# Reviewing nanobody designs against Christensenella HPr

The target was the phosphocarrier protein HPr from Christensenella, a member of the family of small proteins that relay phosphate during bacterial sugar uptake.

Target sequence: MICKTMKIKNNVGLHARPVSVIAAEAQKYCSEISLKHGCDAVSAKSSVKLLSLCVGAGHTVELICDGPDEKIAMEQLTKVFEHINEEN

The site lay where two of its loops run side by side, bordered by helices and strands. The binder was a 121-residue nanobody, numbered here sequentially along the chain rather than by an antibody scheme.

Starting sequence: EVQLVESGGGLVQPGGSLRLSCAASGRTSDIKVMGWFRQAPGKGRELVASIIIREPIDYYPDSVEGRFTISRDNAKRMVYLQMNSLRAEDTAVYYCAAWRAGGTSGKPDYWGQGTQVTVSS

Here is the predicted structure of the unmutated complex.
Amino acid sequence: MICKTMKIKNNVGLHARPVSVIAAEAQKYCSEISLKHGCDAVSAKSSVKLLSLCVGAGHTVELICDGPDEKIAMEQLTKVFEHINEEN
Amino acid sequence: EVQLVESGGGLVQPGGSLRLSCAASGRTSDIKVMGWFRQAPGKGRELVASIIIREPIDYYPDSVEGRFTISRDNAKRMVYLQMNSLRAEDTAVYYCAAWRAGGTSGKPDYWGQGTQVTVSS
């Protein structure tokens, strides 16, 4: 299990486009992948569930990867979040 | 619908090497990851190696990194575990496992029967 905290720096938070990109990348992996915001955690493989977290600009989230490909999943998903944060 | 059969277990001295083999048969087209677990007496199953079948990206926990190597031969539907520099704490039953694409739990969909590895003087 690998856990990493990230800050959402884009101007609009995790709205429809960012959550679709996150879910598409997460679906490539066999690991269980969760995104946690506050007390709530959902599967990162579902864009609908990611939207339900209501993550806004400047909020902090925790990415959790647990499974046989957790290392590569964390590495690639970290890059996705970095890209989202660079798009202002 | 997928069967996994391990072989190559046995008794080896500390510092020795063993190569485990796993033959996969049946409907293997949706298998995305294969790997090896081990279970020592009185303990749970521990992942010790995994490999992405179509992109040969491997993974190892710290306990075996540098000593164990997973590889695959997709034409033969085989996955191998090369175990070097074996220690007494590597004594366990070793299981082949497979994950289908689209799973959400992180747990294997298929298991082999297991093969015993014993590291003893």
């Amino acid at each position: 299990m690998i856990c990493k905290t990230m800050k959402i720096k884009n101007n609009v938070g995790l709205h429809a486009r960012p959550v679709s990109v996150i879910a598409a990348e997460a679906q490539k992996y066999c690991s269980e992948i969760s995104l946690k915001h506050g007390c709530d955690a959902v599967s990162a493989k579902s864009s609908v569930k990611l939207l339900s977290l209501c993550v806004g600009a400047g909020h902090t989230v925790e990415l959790i990867c647990d499974g046989p490909d957790e290392k590569i999943a964390m590495e690639q998903l970290t890059k996705v979040f970095e890209h989202i944060n660079e798009e202002n | 619908e997928v069967q996994l059969v391990e072989s190559g277990g046995g008794l080896v001295q500390p510092g020795g090497s063993l190569r485990l083999s796993c033959a996969a048969s049946g409907r293997t087209s949706d298998i995305k990851v294969m790997g090896w677990f081990r279970q020592a007496p009185g303990k749970g199953r521990e992942l010790v190696a995994s490999i992405i079948i179509r992109e040969p990206i491997d993974y190892y926990p710290d306990s075996v990194e540098g000593r164990f190597t997973i590889s695959r031969d997709n034409a033969k539907r085989m996955v191998y575990l090369q175990m070097n520099s074996l220690r007494a704490e590597d004594t366990a039953v070793y299981y082949c496992a497979a994950w289908r694409a689209g799973g959400t739990s992180g747990k294997p969909d298929y298991w082999g029967q297991g093969t015993q590895v014993t590291v003893s003087s």

All structures were modeled and all effects on binding estimated, with nothing tested experimentally.

At the start, the nanobody's Val33, Leu47, Ser50 and Trp99 gathered around target Pro68, while its Lys32, Val33 and Trp99 met the neighboring loop at Cys30. On the flanks, nanobody Tyr59 reached Glu70 and Lys71, and the backbone of nanobody Gly103 hydrogen-bonded to Lys45. Each design made one or two replacements in the baseline, meaning the best nanobody so far, and was compared with it.

## Around the target's Pro68 and Cys30 loops

The first design made the replacement S50E in CDR2, where the serine lay against target Pro68 and hydrogen-bonded to its backbone. Predicted binding was reduced, and the model could not place the nanobody reliably. Glutamate was probably too long for this close contact, and its charge may have been unwelcome near target Asp69.

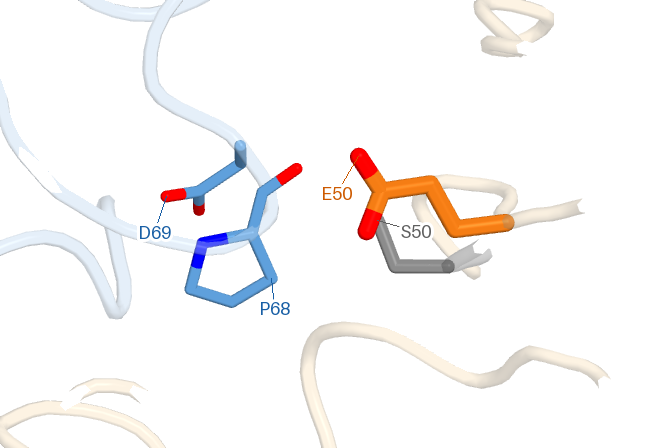
S50E beside target Pro68 and Asp69, with the old side chain gray, the new one orange and target residues blue, as in all the close-ups. Here and below, any dashes link polar atoms that lie close in one sampled model; the description keeps to bonds found in a majority of the models.

V33L in CDR1 was paired with S105L in CDR3. Val33 had rested on target Cys30 and Pro68, whereas Ser105 only grazed target Glu32. The pair was computed to be unfavorable and left the binding orientation uncertain. Either leucine could have crowded its surroundings, and their effects could not be separated.

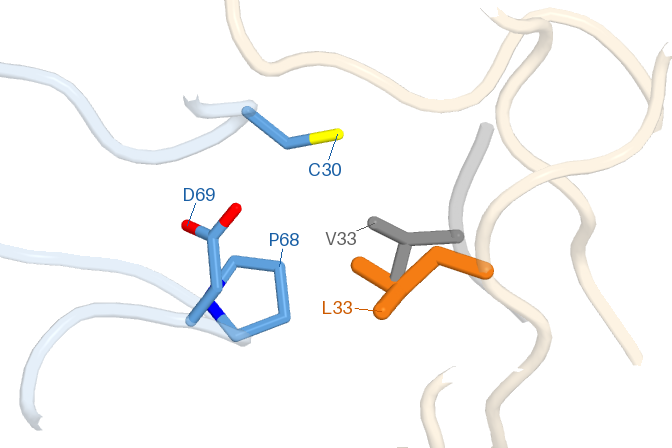
V33L with target Cys30, Pro68 and Asp69.

S105G alone removed the small side chain that brushed target Glu32. Predicted affinity decreased, with no dependable placement of the nanobody. So faint a contact did not explain the loss, although glycine may have made CDR3 too flexible.

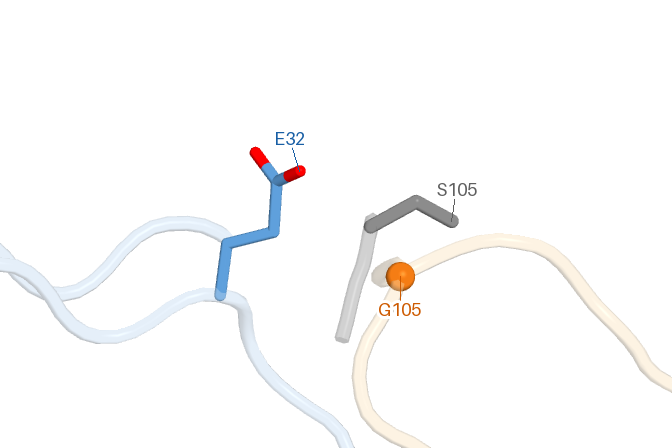
S105G near target Glu32.

In CDR1, K32R exchanged one long, positive side chain for another. The lysine had hydrogen-bonded to the backbone of target Lys28 and leaned on Cys30. Predicted binding was essentially unchanged, so the baseline stayed. Arginine kept those interactions and added packing against Lys28, but nanobody Tyr59 lost its hydrogen bond and packing with target Glu70. The gain and loss may have canceled.

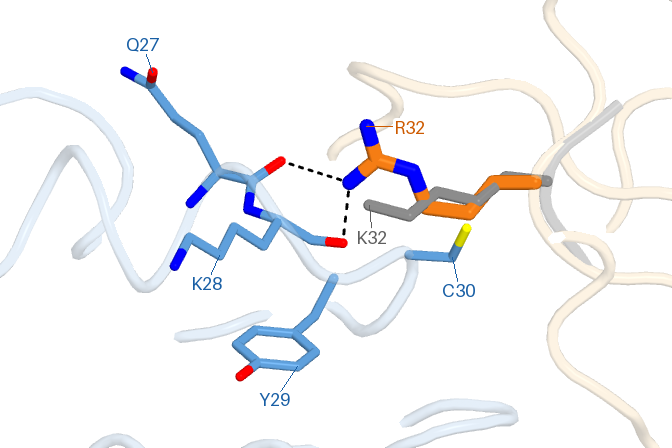
K32R beside target Gln27, Lys28, Tyr29 and Cys30.

The next design combined K32R with V33I, changing both the lysine that bonded to target Lys28 and the valine that spanned Cys30 and Pro68. This was predicted to improve binding, and both replacements entered the baseline. Arg32 retained the lysine's contacts, while Ile33 extended the valine's packing to target Asp69. In CDR3, Gly106 also gained a backbone-to-backbone hydrogen bond with target Cys30.

Since K32R alone had been neutral, the benefit probably came from isoleucine, though it was never tested without the arginine. Isoleucine keeps valine's branch near the backbone and adds one carbon, which could fill spare room without disturbing the fit.

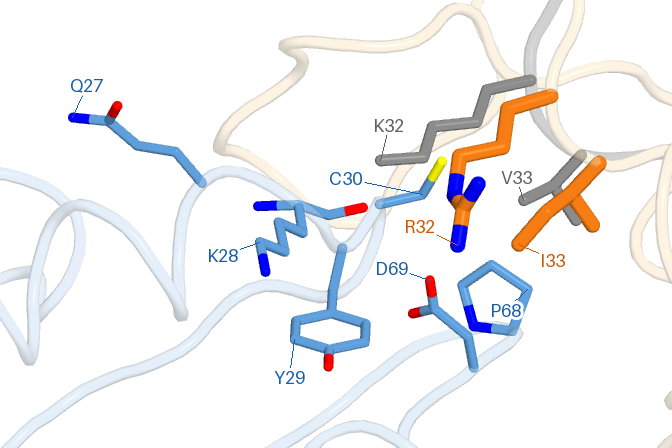
V33I and K32R with target residues Gln27 to Cys30, Pro68 and Asp69.

S105V then put a branched, nonpolar side chain in place of the serine skimming target Glu32. It was predicted to destabilize the complex severely, and no trustworthy binding mode emerged. The contacts again offered little explanation. With both glycine and valine disfavored, serine's small, polar side chain may have mattered for the shape of CDR3.

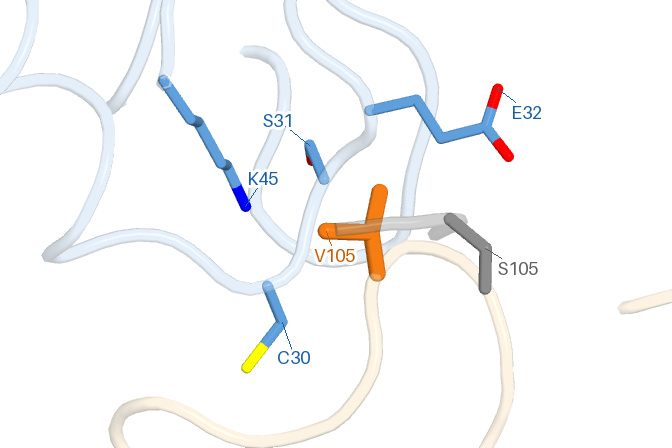
S105V among target Cys30, Ser31, Glu32 and Lys45.

## The flanks of the site

Y59E replaced the CDR2 tyrosine, which in the starting model had hydrogen-bonded to target Glu70 and lain against Glu70 and Lys71. Predicted affinity increased, and this design became the baseline. Glu59 packed against Asp69 and Lys71 and hydrogen-bonded to the backbone of Glu70, Lys71 and Ile72. Nearby, nanobody Ile57 came to rest on Ile72, and the backbone of nanobody Tyr60 bonded to Lys71.

An acid might seem a poor match for a stretch containing Asp69 and Glu70. However, target residues 70 to 72 begin a helix, and a helix's first turn has free backbone NH groups and a partial positive charge. The carboxylate probably capped that turn, something tyrosine could not do as well.

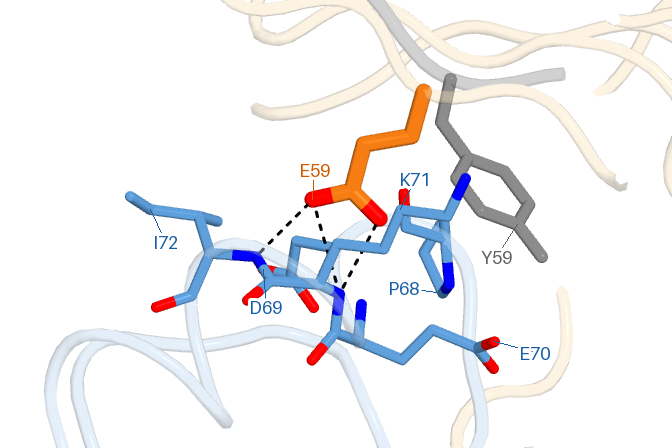
Y59E beside the target stretch from Pro68 to Ile72.

On the CDR1 side, R32P replaced the arginine that bonded to the backbone of target Lys28 and rested on Cys30. The change was computed to be strongly unfavorable. Proline made only a glancing contact with Cys30 and no bond to Lys28. Its ring also restricts the backbone, which may have distorted the loop carrying nanobody Ile33.

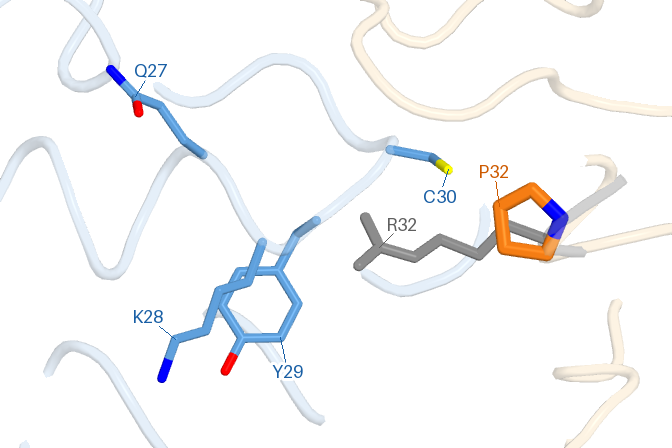
R32P next to target Gln27, Lys28, Tyr29 and Cys30.

T104F enlarged a CDR3 residue that had only light contact with target Ser31, Glu32 and Lys45. Predicted binding was reduced. The phenylalanine did pack against Lys45, so the contacts alone did not account for the result. A large hydrophobic ring may simply have suited this polar edge poorly.

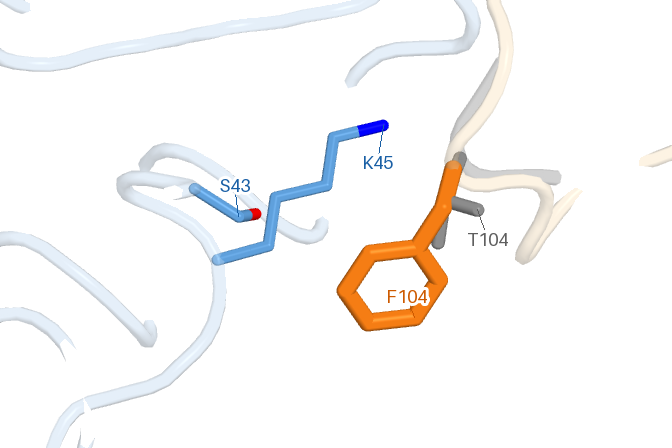
T104F near target Ser43 and Lys45.

R32Y offered an aromatic ring in place of the arginine's contacts with target Lys28 and Cys30. This was predicted to impair binding. The nanobody adopted a different pose, with Tyr32 against target Ala16 and Arg17. The rigid ring may have fitted the original site poorly, and its new contacts belonged to another arrangement altogether.

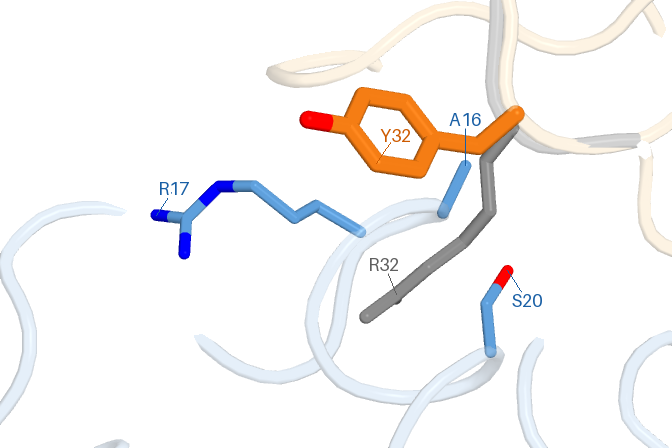
R32Y with target Ala16, Arg17 and Ser20, the old binder laid onto the new pose.

## The target helix and the CDR3 edge

E59F and G103V were introduced together. Nanobody Glu59 had bonded to the start of the target helix, and the backbone of Gly103 to target Lys45. Predicted affinity decreased sharply, and the model found no convincing way to dock the variant. Phenylalanine could not accept the helix's hydrogen bonds, and valine might have strained a turn that needed glycine. Either could have been responsible.

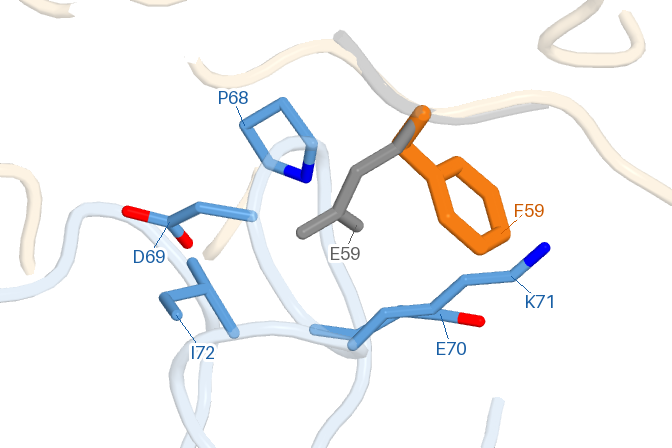
E59F beside target Pro68 to Ile72, with the variant laid onto the earlier design's pose.

Another design coupled E59Y with T104R, restoring tyrosine at the target helix and replacing the threonine that skirted Ser31, Glu32 and Lys45. The combination was computed to be highly unfavorable, with the pose unresolved. Reversing Y59E presumably gave up the helix cap. Arginine near target Lys45 may have added repulsion, but its share was unknown.

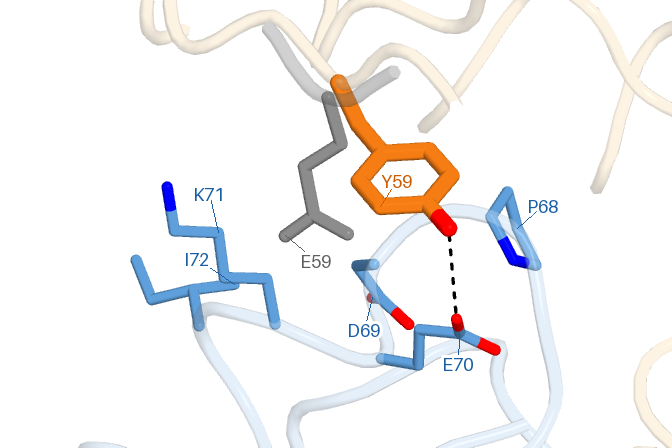
E59Y with the target segment from Pro68 to Ile72.

G106S added a side chain to the CDR3 glycine whose backbone bonded to that of target Cys30. Predicted binding was greatly reduced. Ser106 packed against target Glu32, but the bond to Cys30 disappeared, as did the one between nanobody Gly103 and target Lys45. Glycine probably allowed a close approach or backbone shape that even serine disrupted, shifting the rest of the loop.

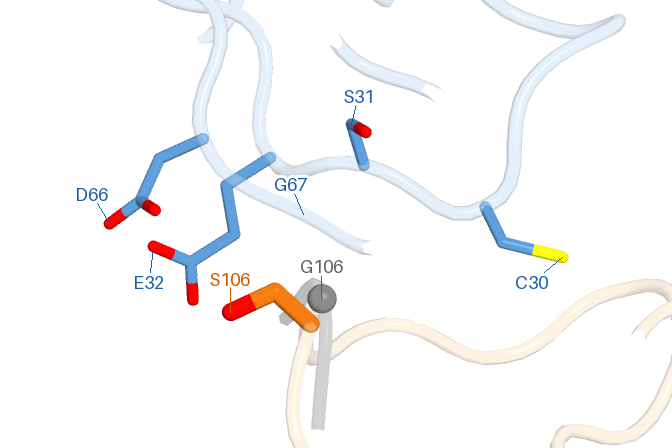
G106S among target Cys30, Ser31, Glu32, Asp66 and Gly67.

S105Q with G106L enlarged both the serine at the fringe of target Glu32 and the glycine bonded to Cys30. The pair was predicted to impair binding severely and yielded no reliable pose. This agreed with the sensitivity of each position when changed alone, without showing which mattered more.

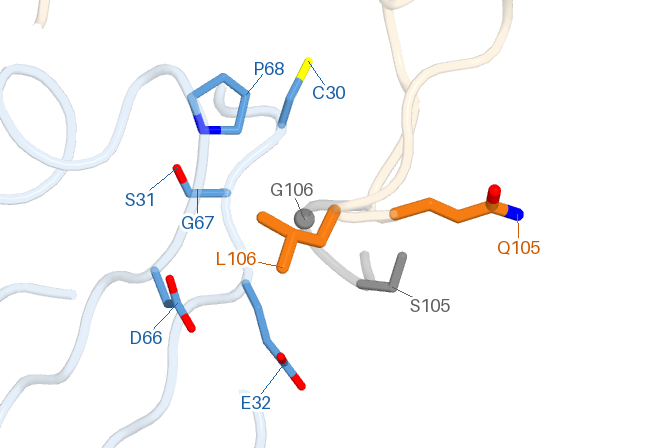
G106L and S105Q with target Cys30 to Glu32 and Asp66 to Pro68.

E59Y was also tried with G103K, exchanging the glutamate at the target helix and the glycine bonded to target Lys45. Predicted affinity decreased steeply, and the nanobody's position was left in doubt. Besides the likely loss of the cap, a new lysine could have repelled Lys45 or altered the turn. The design did not distinguish these causes.

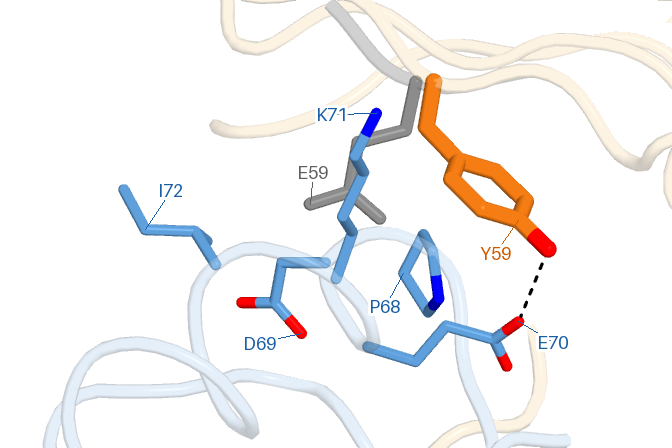
E59Y alongside target Pro68, Asp69, Glu70, Lys71 and Ile72.

E59A and W99F shortened the helix-bound glutamate and the CDR3 tryptophan that covered target Cys30 and Pro68. Together they were predicted to destabilize the complex markedly, and no credible arrangement was found. Alanine lacked the carboxylate, and phenylalanine offered less surface to span the two target loops. Every design that removed Glu59 carried a second replacement, so the cleanest evidence for glutamate remained Y59E itself.

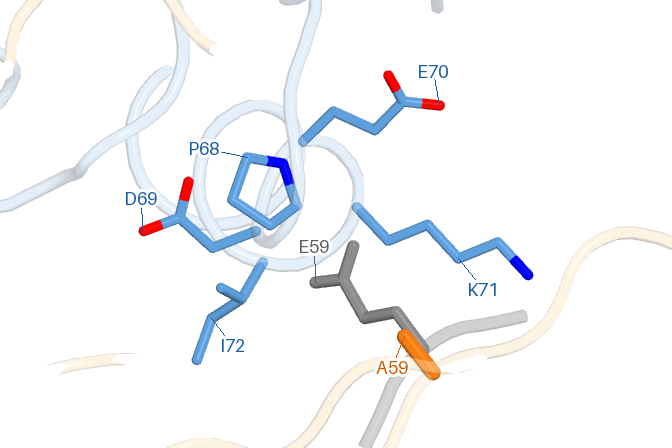
E59A facing target residues Pro68 to Ile72.

## CDR2 and CDR1 along the target loops

I52Y replaced a CDR2 isoleucine that only just reached target Ile72. Predicted binding was improved, and the replacement joined the baseline. Tyr52 packed against target Asp69 and hydrogen-bonded to it, probably because the longer side chain bridged a gap and brought a hydroxyl to a polar partner. Nanobody Arg32 lost its bond to the backbone of target Lys28, suggesting that this bond was dispensable in the new setting.

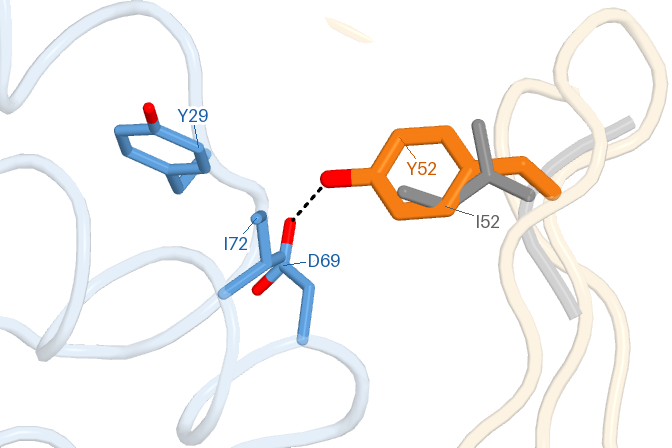
I52Y with target Tyr29, Asp69 and Ile72.

R32I and T104M made two positions more hydrophobic. Arg32 by then only rested on target Cys30, and Thr104 lightly touched Ser31, Glu32 and Lys45. The design was computed to be unfavorable. Ile32 kept the Cys30 contact and Met104 packed against Lys45, leaving no obvious cause in the contacts. Both positions may have preferred polar side chains, consistent with earlier results, but neither replacement was isolated.

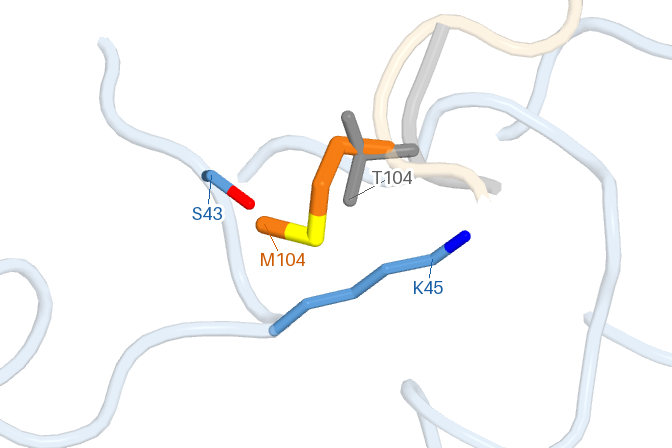
T104M near target Ser43 and Lys45.

S50D placed a short acid where the CDR2 serine nestled against target Pro68 and bonded to its backbone. Predicted binding was drastically reduced, with no well-defined pose. Since glutamate had also been disfavored here, length alone was an unlikely explanation. Neither carboxylate could normally donate a hydrogen bond to a backbone carbonyl, and both would put negative charge near target Asp69.

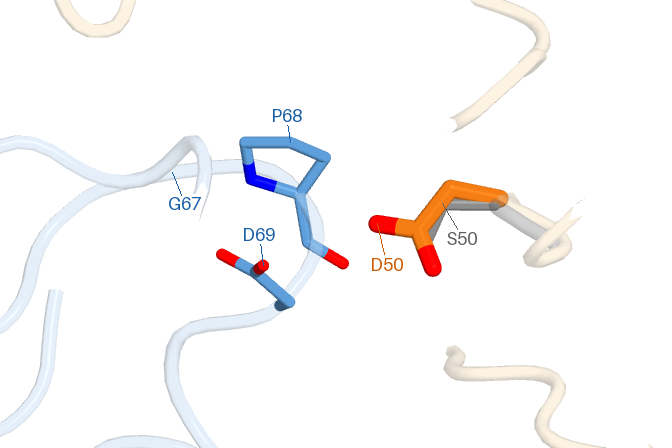
S50D beside target Gly67, Pro68 and Asp69, with the variant laid onto the earlier design's pose.

## The interface as a whole

The best design carried K32R, V33I, I52Y and Y59E. Its predicted binding was greatly improved over the start, and its interface was modeled with confidence.

Final sequence: EVQLVESGGGLVQPGGSLRLSCAASGRTSDIRIMGWFRQAPGKGRELVASIYIREPIDEYPDSVEGRFTISRDNAKRMVYLQMNSLRAEDTAVYYCAAWRAGGTSGKPDYWGQGTQVTVSS

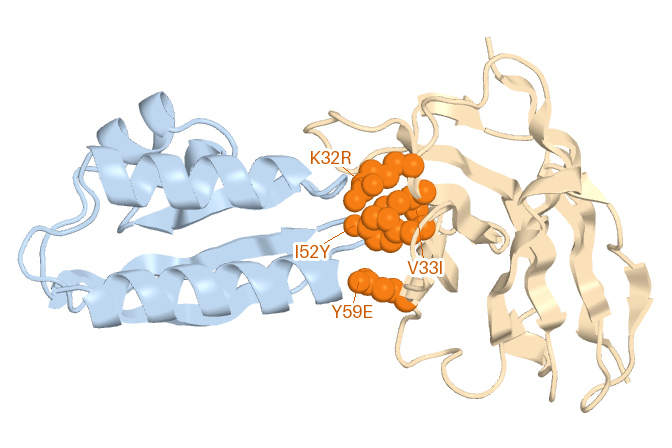
The final complex, with the target pale blue, the binder pale orange and side chains that differ from the start shown as orange spheres.

The predictions favored a close, mostly nonpolar fit over target Pro68 and Cys30, supplied by nanobody Ile33, Leu47 and Trp99, although Leu47 was never varied and Trp99 only in a pair. Around that center they favored well-placed polar groups: a small hydroxyl at nanobody position 50 for the Pro68 backbone, tyrosine at 52 for Asp69, and glutamate at 59 for the helix backbone at Glu70 to Ile72. At position 32, lysine and arginine served about equally.

In CDR3, the predictions favored keeping Thr104, Ser105 and Gly106, with Gly106 bonded to the backbone of target Cys30. Gly103, bonded to target Lys45, also appeared worth keeping, on the weaker evidence of paired replacements. They disfavored acids at nanobody position 50, proline or tyrosine at 32, loss of the carboxylate at 59, and added bulk from 103 to 106, even where a larger side chain made a new contact.